# Designing an antibody against an archaeal lipoate–protein ligase

The target was an archaeal lipoate–protein ligase, possibly just one domain of it, and the binder was an antibody Fv. All structures and binding outcomes here were computational predictions, not assay results.

Target: MTRSGSVKVPDGKLVEVTLTGDERIESARVTGDFFLEPPEARAELEAALEGKPLDVDREALVEAIEAVDAQFIGFDADHLAEATMEAIA

Starting design: VH: QVQLQQSGPELVRPGVSVKISCKGSGYTFTIPSMHWVKQSHAKSLEWIGVFYPFTGTTNYNQKFKGRATMTVDKSSSTAYMELARLTSEDSAIYYCARIVVFSPGRRALVYWGQGTSVTVSS VL: DIVLTQSPASLAVSLGQRATISCRASESLSLFGFDFLNWFQQKPGQPPKLLISAASHRVSGVPARFIGSGSGTDFSLNIHPVEEDDTAMYFCQQNVDETFTFGGGTKLEIK

Here is the predicted structure of the unmutated complex.
Amino acid sequence: MTRSGSVKVPDGKLVEVTLTGDERIESARVTGDFFLEPPEARAELEAALEGKPLDVDREALVEAIEAVDAQFIGFDADHLAEATMEAIA
Amino acid sequence: QVQLQQSGPELVRPGVSVKISCKGSGYTFTIPSMHWVKQSHAKSLEWIGVFYPFTGTTNYNQKFKGRATMTVDKSSSTAYMELARLTSEDSAIYYCARIVVFSPGRRALVYWGQGTSVTVSS
Amino acid sequence: DIVLTQSPASLAVSLGQRATISCRASESLSLFGFDFLNWFQQKPGQPPKLLISAASHRVSGVPARFIGSGSGTDFSLNIHPVEEDDTAMYFCQQNVDETFTFGGGTKLEIK
């Protein structure tokens, strides 16, 4: 089952999360018109979401995203966590 | 409850190597970068380098390149730093430290191990 | 390499007064409109503890009396009012590039 959520950041970028899984996030895809530095960090960002239980709270998502050693230009960890929570809902 | 637990003190002779461990817990070990920092008796701090567990890549401070080797064992969530050809100048406390990126521009070494004292004596 | 020069190297301040620590970078620490300068506190026998990120952003749990300011190449940490618990070494640190560079440190004592 595919789930999705998105956030349009005020004065920023669109961030969209598409994920699959029944009890846990089995796969996640993060897309949008933002910029990552370095660009290779997209896979790491997606891996930070994968494996989380679908009843994960927002704070745990923020912590996982903040562990990715990259700059997310156009959004921050809180925005991505919000999009992810919407996708799970 | 992110924790970094380092191996105990080392007393070694000049010319040998030392290998320090740093076991991470309370987080997904393979995501954040792991850094190593030297603190000499003069209290100065020197960055040794970074290991990126997700990609297996490294970047070293030029002062330590060729002498320091950083590795990880993902199955035990343990990072290692080996320093070769030790001299008395290498007597110091060595820390592992884990990155956090709170937001653009707010990138910092937030979680630190307790430190490993290395004494090089003749 | 980017060099960070802290001053003073040692500072004694009366309880309740203001302590000011300066950090000057040999190159601009600004990138994407942000200043990649952190401040750490270190007490004897402990690892460094992050106080301030991005020049001016206090980390959660750090008292409001710690104020970071500055941009580009000139930065300061102000502590006001100074309390006895503030006796420590203080370091600035940059990570605008892939390397990390620390300032030489400032020892703060409460007299």
């Amino acid at each position: 089952m595919t789930r999705s959520g998105s956030v349009k950041v005020p004065d920023g970028k669109l961030v969209e999360v598409t994920l699959t899984g029944d009890e846990r996030i089995e796969s996640a895809r993060v897309t949008g018109d933002f910029f990552l530095e370095p660009p290779e960090a997209r896979a790491e960002l997606e891996a930070a979401l994968e494996g989380k239980p679908l009843d994960v709270d927002r704070e745990a998502l923020v912590e996982a995203i903040e562990a990715v050693d990259a700059q997310f230009i156009g959004f921050d960890a809180d925005h991505l966590a919000e999009a992810t929570m919407e996708a799970i809902a | 409850q992110v924790q970094l637990q380092q191996s105990g003190p080392e007393l070694v002779r000049p010319g040998v190597s030392v290998k320090i461990s740093c076991k991470g817990s309370g987080y997904t070990f393979t995501i954040p970068s792991m850094h190593w920092v030297k603190q000499s008796h003069a209290k100065s701090l020197e960055w040794i380098g970074v290991f990126y567990p997700f990609t297996g890549t490294t970047n070293y401070n030029q002062k330590f390149k060729g002498r320091a080797t950083m590795t990880v064992d993902k199955s035990s969530s343990t990072a290692y730093m080996e320093l070769a050809r030790l001299t008395s100048e290498d007597s110091a406390i060595y820390y592992c430290a884990r990155i956090v990126v709170f937001s653009p521009g707010r990138r910092a070494l937030v979680y630190w191990g307790q430190g490993t004292s290395v004494t090089v004596s003749s | 390499d980017i060099v960070l020069t802290q001053s003073p190297a040692s500072l004694a301040v009366s309880l309740g007064q203001r302590a000011t620590i300066s950090c000057r970078a040999s190159e601009s620490l600004s990138l994407f409109g942000f200043d990649f300068l952190n401040w750490f506190q270190q007490k004897p026998g402990q690892p460094p503890k992050l106080l301030i990120s991005a020049a001016s952003h206090r980390v959660s749990g750090v008292p409001a009396r710690f104020i970071g300011s500055g941009s580009g190449t000139d930065f300061s940490l102000n502590i006001h009012p100074v309390e006895e618990d503030d006796t420590a070494m203080y370091f600035c640190q940059q990570n605008v590039d892939e390397t990390f560079t620390f300032g030489g440190g400032t020892k703060l004592e409460i007299k």

Residues were numbered sequentially along each chain, not by an antibody convention. The target site included helical residues Ala43, Glu44, Ala47, Glu66 and Ala67, and a stretch of loop and strand from Val68 to Asp76. At the start, heavy-chain Ile31, Pro32 and Phe54 lay against the helices, while Ser33, Tyr52, Ile99, Val101 and Arg107 surrounded target Asp69. Light-chain Phe32 and Phe36 met target Ile73 and Gln71, respectively.

## 1. Heavy-chain G105Q and R107G

With G105Q and R107G introduced, predicted affinity fell sharply. In CDR-H3, the Gly105 backbone had hydrogen-bonded to target Gln71, and Arg107 had formed a salt bridge with target Asp69. The variant could not be placed reliably. Removing the charge or restricting the flexible glycine position may have been responsible.

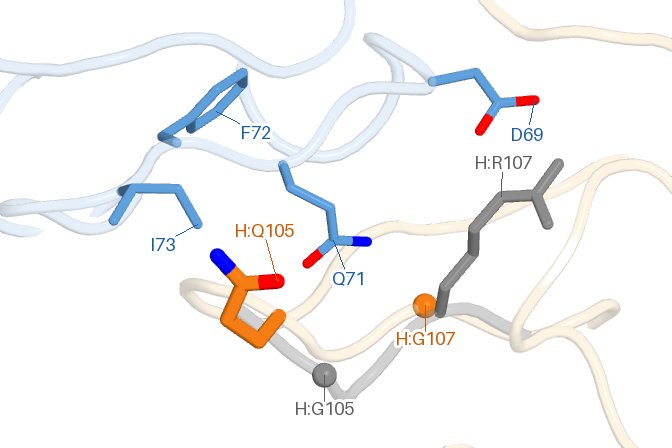
Heavy-chain G105Q and R107G, laid onto the earlier pose near target Asp69 and Gln71, with old side chains gray, new ones orange and target residues blue. Only one of the repeated predictions is pictured each time, with dashes for its possible hydrogen bonds; some don't hold up in repeat predictions, and the text doesn't count them.

## 2. Heavy-chain P32V

Applied to the starting design, P32V was predicted to disfavor binding. Pro32 in CDR-H1 had rested on target Ala67, whereas valine made no lasting contact. Neighboring Ile31 also lost target Glu44 and Val68, although some contacts formed elsewhere. The proline ring probably helped hold this loop against the helices.

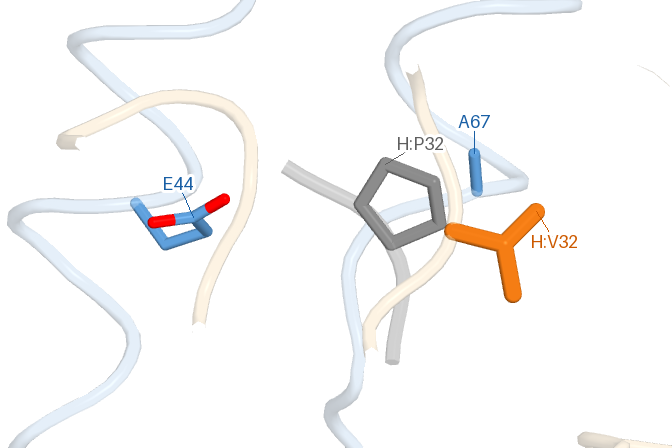
Heavy-chain P32V with target Glu44 and Ala67.

## 3. Heavy-chain T28V and S103T

T28V with S103T was a large loss for predicted binding. Thr28 in CDR-H1 had only grazed target Lys52, and Ser103 in CDR-H3 had brushed target Gln71 and Asp76. No dependable pose emerged, and such faint contacts did not explain why.

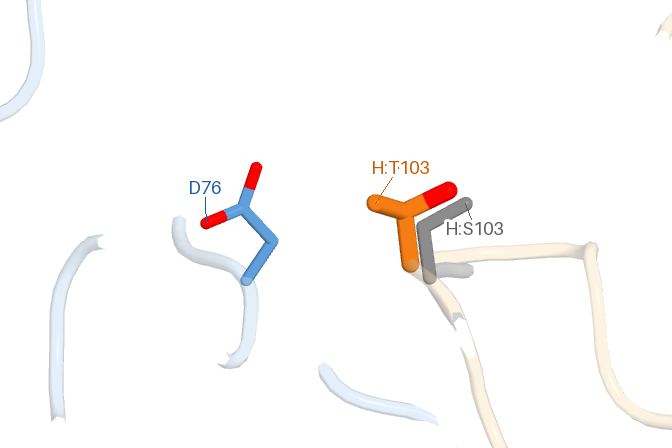
Heavy-chain S103T with target Asp76.

## 4. Heavy-chain I99V and S103G

Together, I99V and S103G counted as an upgrade to predicted binding and gave a new best design. In CDR-H3, the shorter Val99 still lay against target Asp69, while Gly103 only skimmed target Phe72 and Asp76.

Heavy-chain His35 gained a hydrogen bond to target Asp69, Val101 shifted from Asp69 to Phe72, and Phe102 reached Glu66, although Gly105 lost its bond to Gln71. Smaller residues may have let the loop settle differently, but neither replacement was tested alone.

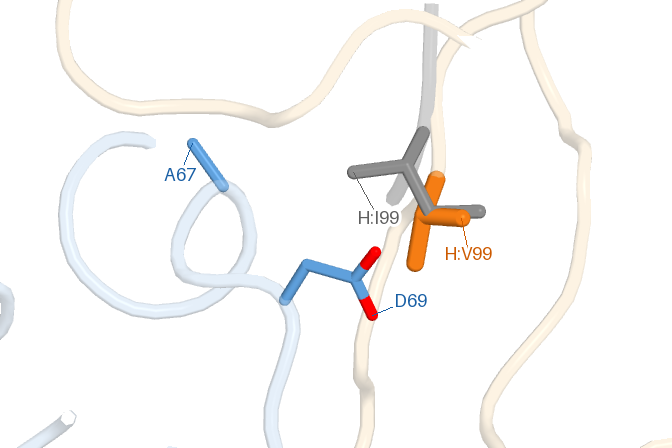
Heavy-chain I99V with target Ala67 and Asp69.

## 5. Heavy-chain V101N and R107S

With V101N and R107S introduced, computed affinity dropped below that of the best design so far. Asn101 kept valine's backbone hydrogen bond to target Glu66 and added a bond to the Ala70 backbone. Ser107, short and uncharged, lost the salt bridge to target Asp69, and heavy-chain Arg106 lost one to Asp76. Weaker charge pairing was the likely cost.

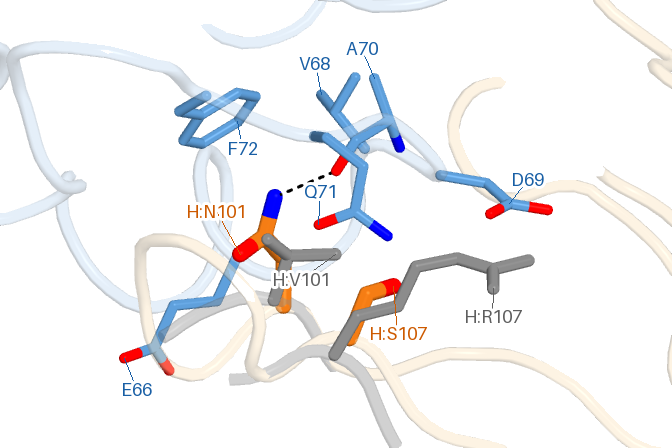
Heavy-chain V101N and R107S with target Glu66 and Val68 through Phe72.

## 6. Heavy-chain F102R

Applied to the best design so far, F102R favored binding in the prediction and was carried forward. Phe102 in CDR-H3 had simply leaned on target Glu66. Arginine kept that contact, formed salt bridges with target Glu66 and Asp78, and made a backbone hydrogen bond with Ala77. A long, positive side chain evidently suited this acidic patch better than an aromatic ring, despite some lost packing elsewhere.

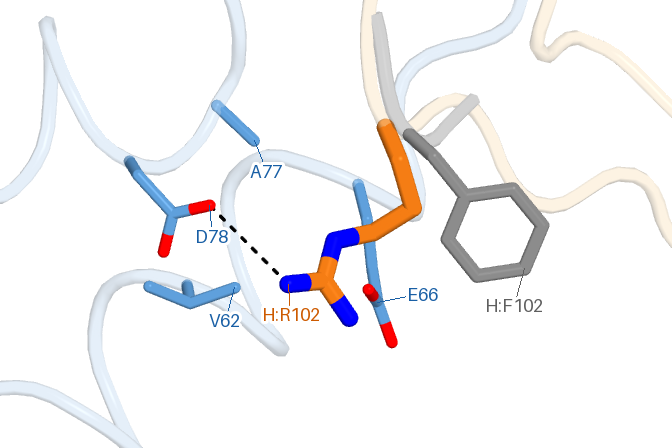
Heavy-chain F102R with target Val62, Glu66, Ala77 and Asp78.

## 7. Heavy-chain V101N and P104Q

V101N with P104Q was predicted to be roughly binding-neutral and was not kept. Asn101 added hydrogen bonds to the backbone of target Val68 and Ala70. Gln104 traded proline's contact with target Ile73 for packing along Gly74 to Asp76 and bonds to the Phe72 and Gly74 backbones. Polar groups must shed water to form such bonds, which may have offset the gain.

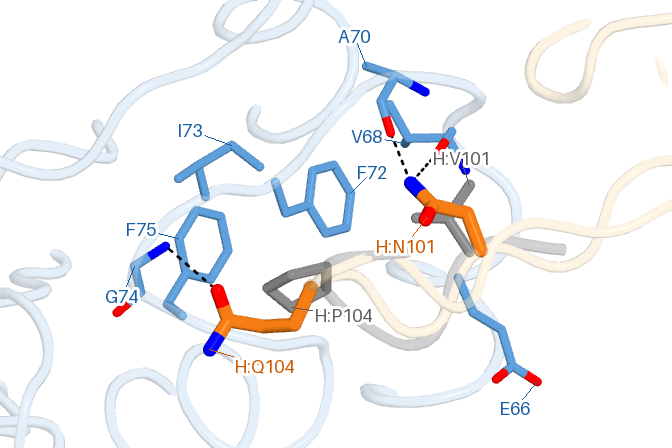
Heavy-chain V101N and P104Q with target Glu66, Val68, Ala70 and Phe72 through Phe75.

## 8. Heavy-chain S33E and V101R

The pair S33E and V101R amounted to a major downgrade to modelled binding. Ser33 in CDR-H1 had hydrogen-bonded to target Asp69, and Val101 had rested on target Phe72. The variant had no trustworthy pose. Glutamate may have repelled Asp69, or arginine may have been too bulky for valine's space.

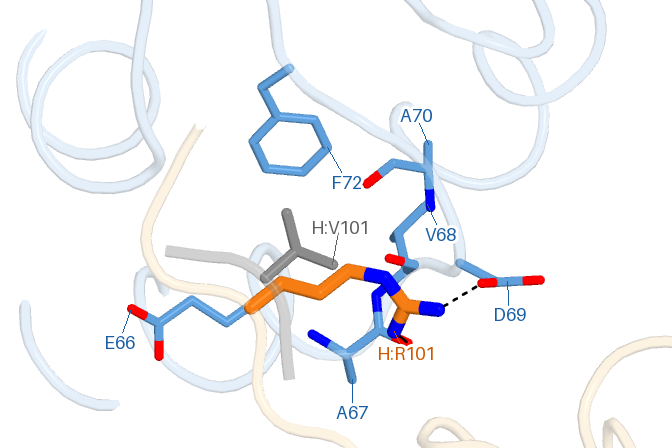
Heavy-chain V101R with target Glu66 through Ala70 and Phe72.

## 9. Heavy-chain S33V and V100I

With S33V and V100I introduced, expected affinity fell steeply. Val33 still touched target Asp69 but had no hydroxyl to bond with it. Ile100 in CDR-H3 contacted target Glu66 as valine had, while heavy-chain Ile31 and Pro32 lost their contacts with Ala47 and Ala67. Depriving the carboxylate of a partner was a plausible cause, though the larger Ile100 may have contributed.

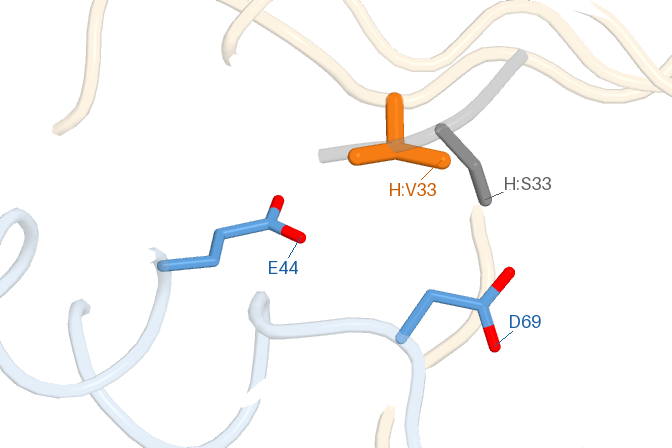
Heavy-chain S33V with target Glu44 and Asp69.

## 10. Heavy-chain R107P and light-chain F32I

Applied to the best design so far, these two replacements were predicted to disfavor binding strongly. Pro107 lay against target Asp69 and Ala70 but could not form a salt bridge. In light-chain CDR-L1, Ile32 lost phenylalanine's contact with target Ile73. Heavy-chain Arg102 also parted from target Ala77 and Asp78. Losing charge pairing and aromatic packing together probably explained the drop.

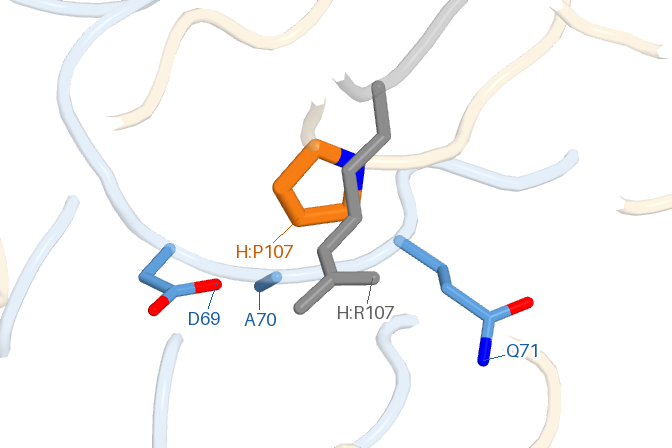
Heavy-chain R107P with target Asp69, Ala70 and Gln71.

## 11. Heavy-chain V101Q and R107L

V101Q with R107L was a loss for computed binding. Gln101 retained valine's contacts and bonded to the backbone of target Ala70. Leu107 packed against target Gln71 but gave up the Asp69 salt bridge, and light-chain Glu98 sat near the like-charged target Glu37. Hydrophobic bulk seemed a poor substitute for the positive charge.

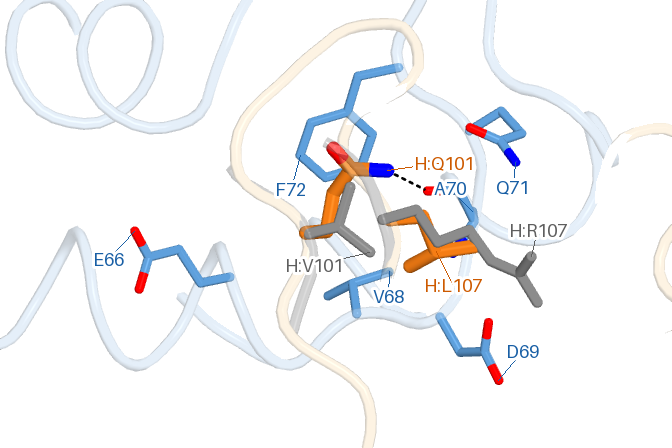
Heavy-chain V101Q and R107L with target Glu66 and Val68 through Phe72.

## 12. Heavy-chain V101N

Alone, V101N came out as an essentially neutral replacement for predicted binding and was not adopted. Asparagine preserved the contacts with target Glu66 and Phe72 and again bonded to the Val68 and Ala70 backbones, while heavy-chain Pro104 lost Ile73. This tolerance pointed to R107S as the likelier cause of the decline in round 5, although that round had used an earlier design.

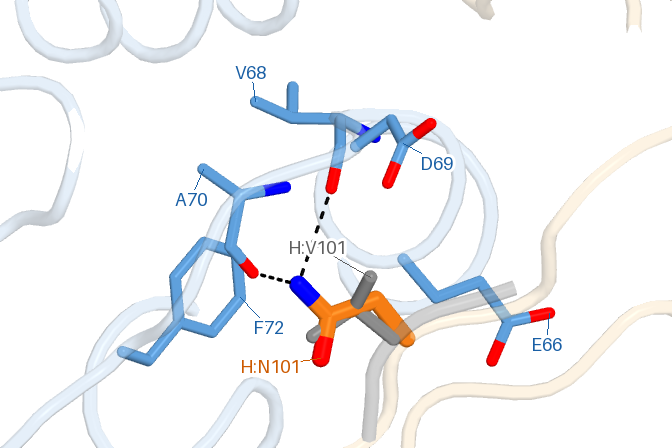
Heavy-chain V101N with target Glu66, Val68, Asp69, Ala70 and Phe72.

## 13. Heavy-chain S33G and Y52W

With S33G and Y52W introduced, modelled affinity declined. Gly33 lost serine's hydrogen bond and packing with target Asp69. In CDR-H2, Trp52 only grazed that aspartate, which tyrosine had lain against. Both replacements loosened the enclosure around Asp69, so either could have been responsible.

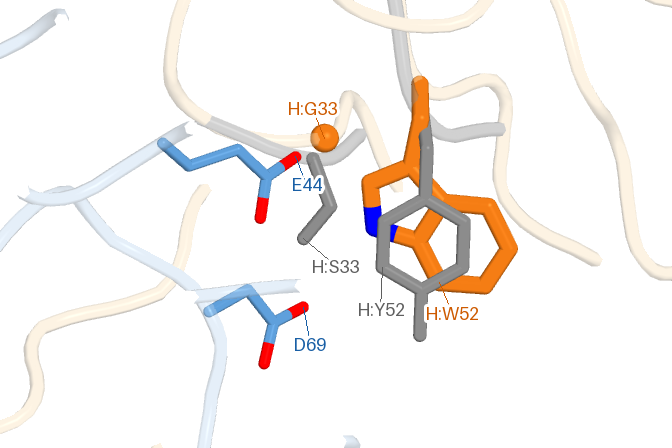
Heavy-chain S33G and Y52W with target Glu44 and Asp69.

## 14. Heavy-chain P104Q and R107K

Applied to the best design so far, P104Q and R107K were predicted to favor binding, and both were kept. Lys107 preserved the salt bridge with target Asp69, packed along Asp69 to Gln71, and hydrogen-bonded to Gln71 through its backbone. Gln104 left target Ile73, bonded to the Gly74 backbone and lay against Gly74 and Phe75.

Heavy-chain Gly105 gained a backbone bond with target Phe72, and light-chain Phe34 reached Ile73, while heavy-chain Arg102 lost Ala77 and Asp78. A closer fit along the target strand apparently outweighed those losses. P104Q had brought no clear benefit alongside V101N, so lysine or the combination may have mattered.

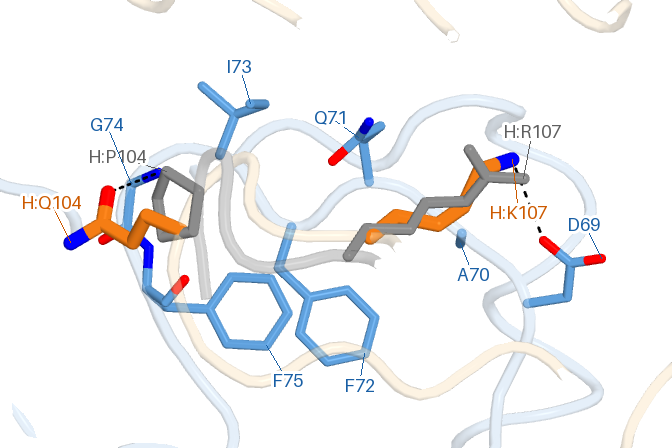
Heavy-chain P104Q and R107K with target Asp69 through Phe75.

## 15. Heavy-chain Q104D and light-chain H57Y

Q104D with H57Y was a severe loss for predicted binding, and no reliable pose was found. Gln104 had bonded to the backbone of target Gly74, while His57 in light-chain CDR-L2 had made no stable contact. Aspartate lacked glutamine's side-chain hydrogen-bond donor and may have been repelled by target Asp76, though an indirect effect of H57Y remained possible.

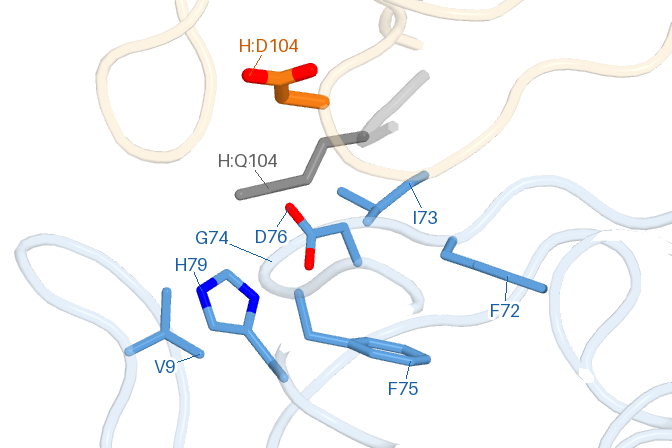
Heavy-chain Q104D with target Val9, Phe72 through Asp76 and His79.

## 16. Heavy-chain V99K and light-chain F36G

V99K and F36G together represented a large downgrade to computed binding. Val99 had sat against target Asp69, and Phe36 in CDR-L1 against target Gln71. The variant could not be positioned with confidence. Lysine may have crowded the Asp69 surroundings despite its complementary charge, and glycine removed an entire aromatic surface.

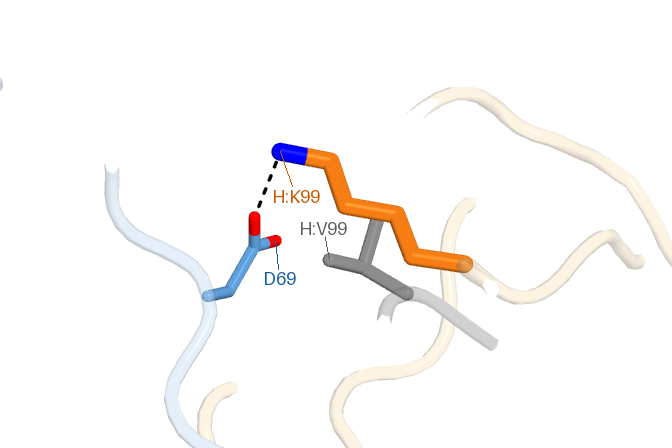
Heavy-chain V99K with target Asp69.

## What this target wanted from a binder

The best design overall came from round 14 and carried heavy-chain I99V, F102R, S103G, P104Q and R107K, all in CDR-H3. It was predicted to bind far better than the starting design, with a confidently modelled interface.

Final design: VH: QVQLQQSGPELVRPGVSVKISCKGSGYTFTIPSMHWVKQSHAKSLEWIGVFYPFTGTTNYNQKFKGRATMTVDKSSSTAYMELARLTSEDSAIYYCARVVVRGQGRKALVYWGQGTSVTVSS VL: DIVLTQSPASLAVSLGQRATISCRASESLSLFGFDFLNWFQQKPGQPPKLLISAASHRVSGVPARFIGSGSGTDFSLNIHPVEEDDTAMYFCQQNVDETFTFGGGTKLEIK

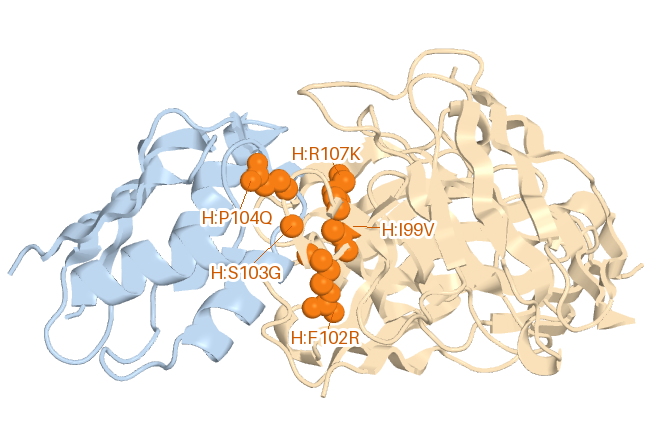
The final complex, with the target pale blue, the binder pale orange and side chains that differ from the start as orange spheres.

The predictions favored a close, partly polar enclosure for target Asp69: a positive charge at heavy-chain 107, hydrogen bonds from Ser33 and His35, and packing from Tyr52 and a compact Val99. They also favored arginine at heavy-chain 102, facing target Glu66.

Along target Gln71 to Phe75, the preferred design used backbone bonds from heavy-chain Gly105 and Lys107, the amide of Gln104, and light-chain Phe32, Phe34 and Phe36. Heavy-chain 101 accepted valine or asparagine and 103 accepted glycine, while Ile31, Pro32 and Phe54 covered the helical alanines.

The predictions argued against replacing heavy-chain Pro32 with valine, removing the charge at 107 or the hydroxyl at 33, placing acidic residues near the target's aspartates, putting long charged residues at 99 or 101, and shrinking light-chain Phe32 or Phe36. Apart from P32V, these cautions came from paired replacements, so each individual contribution remained an inference.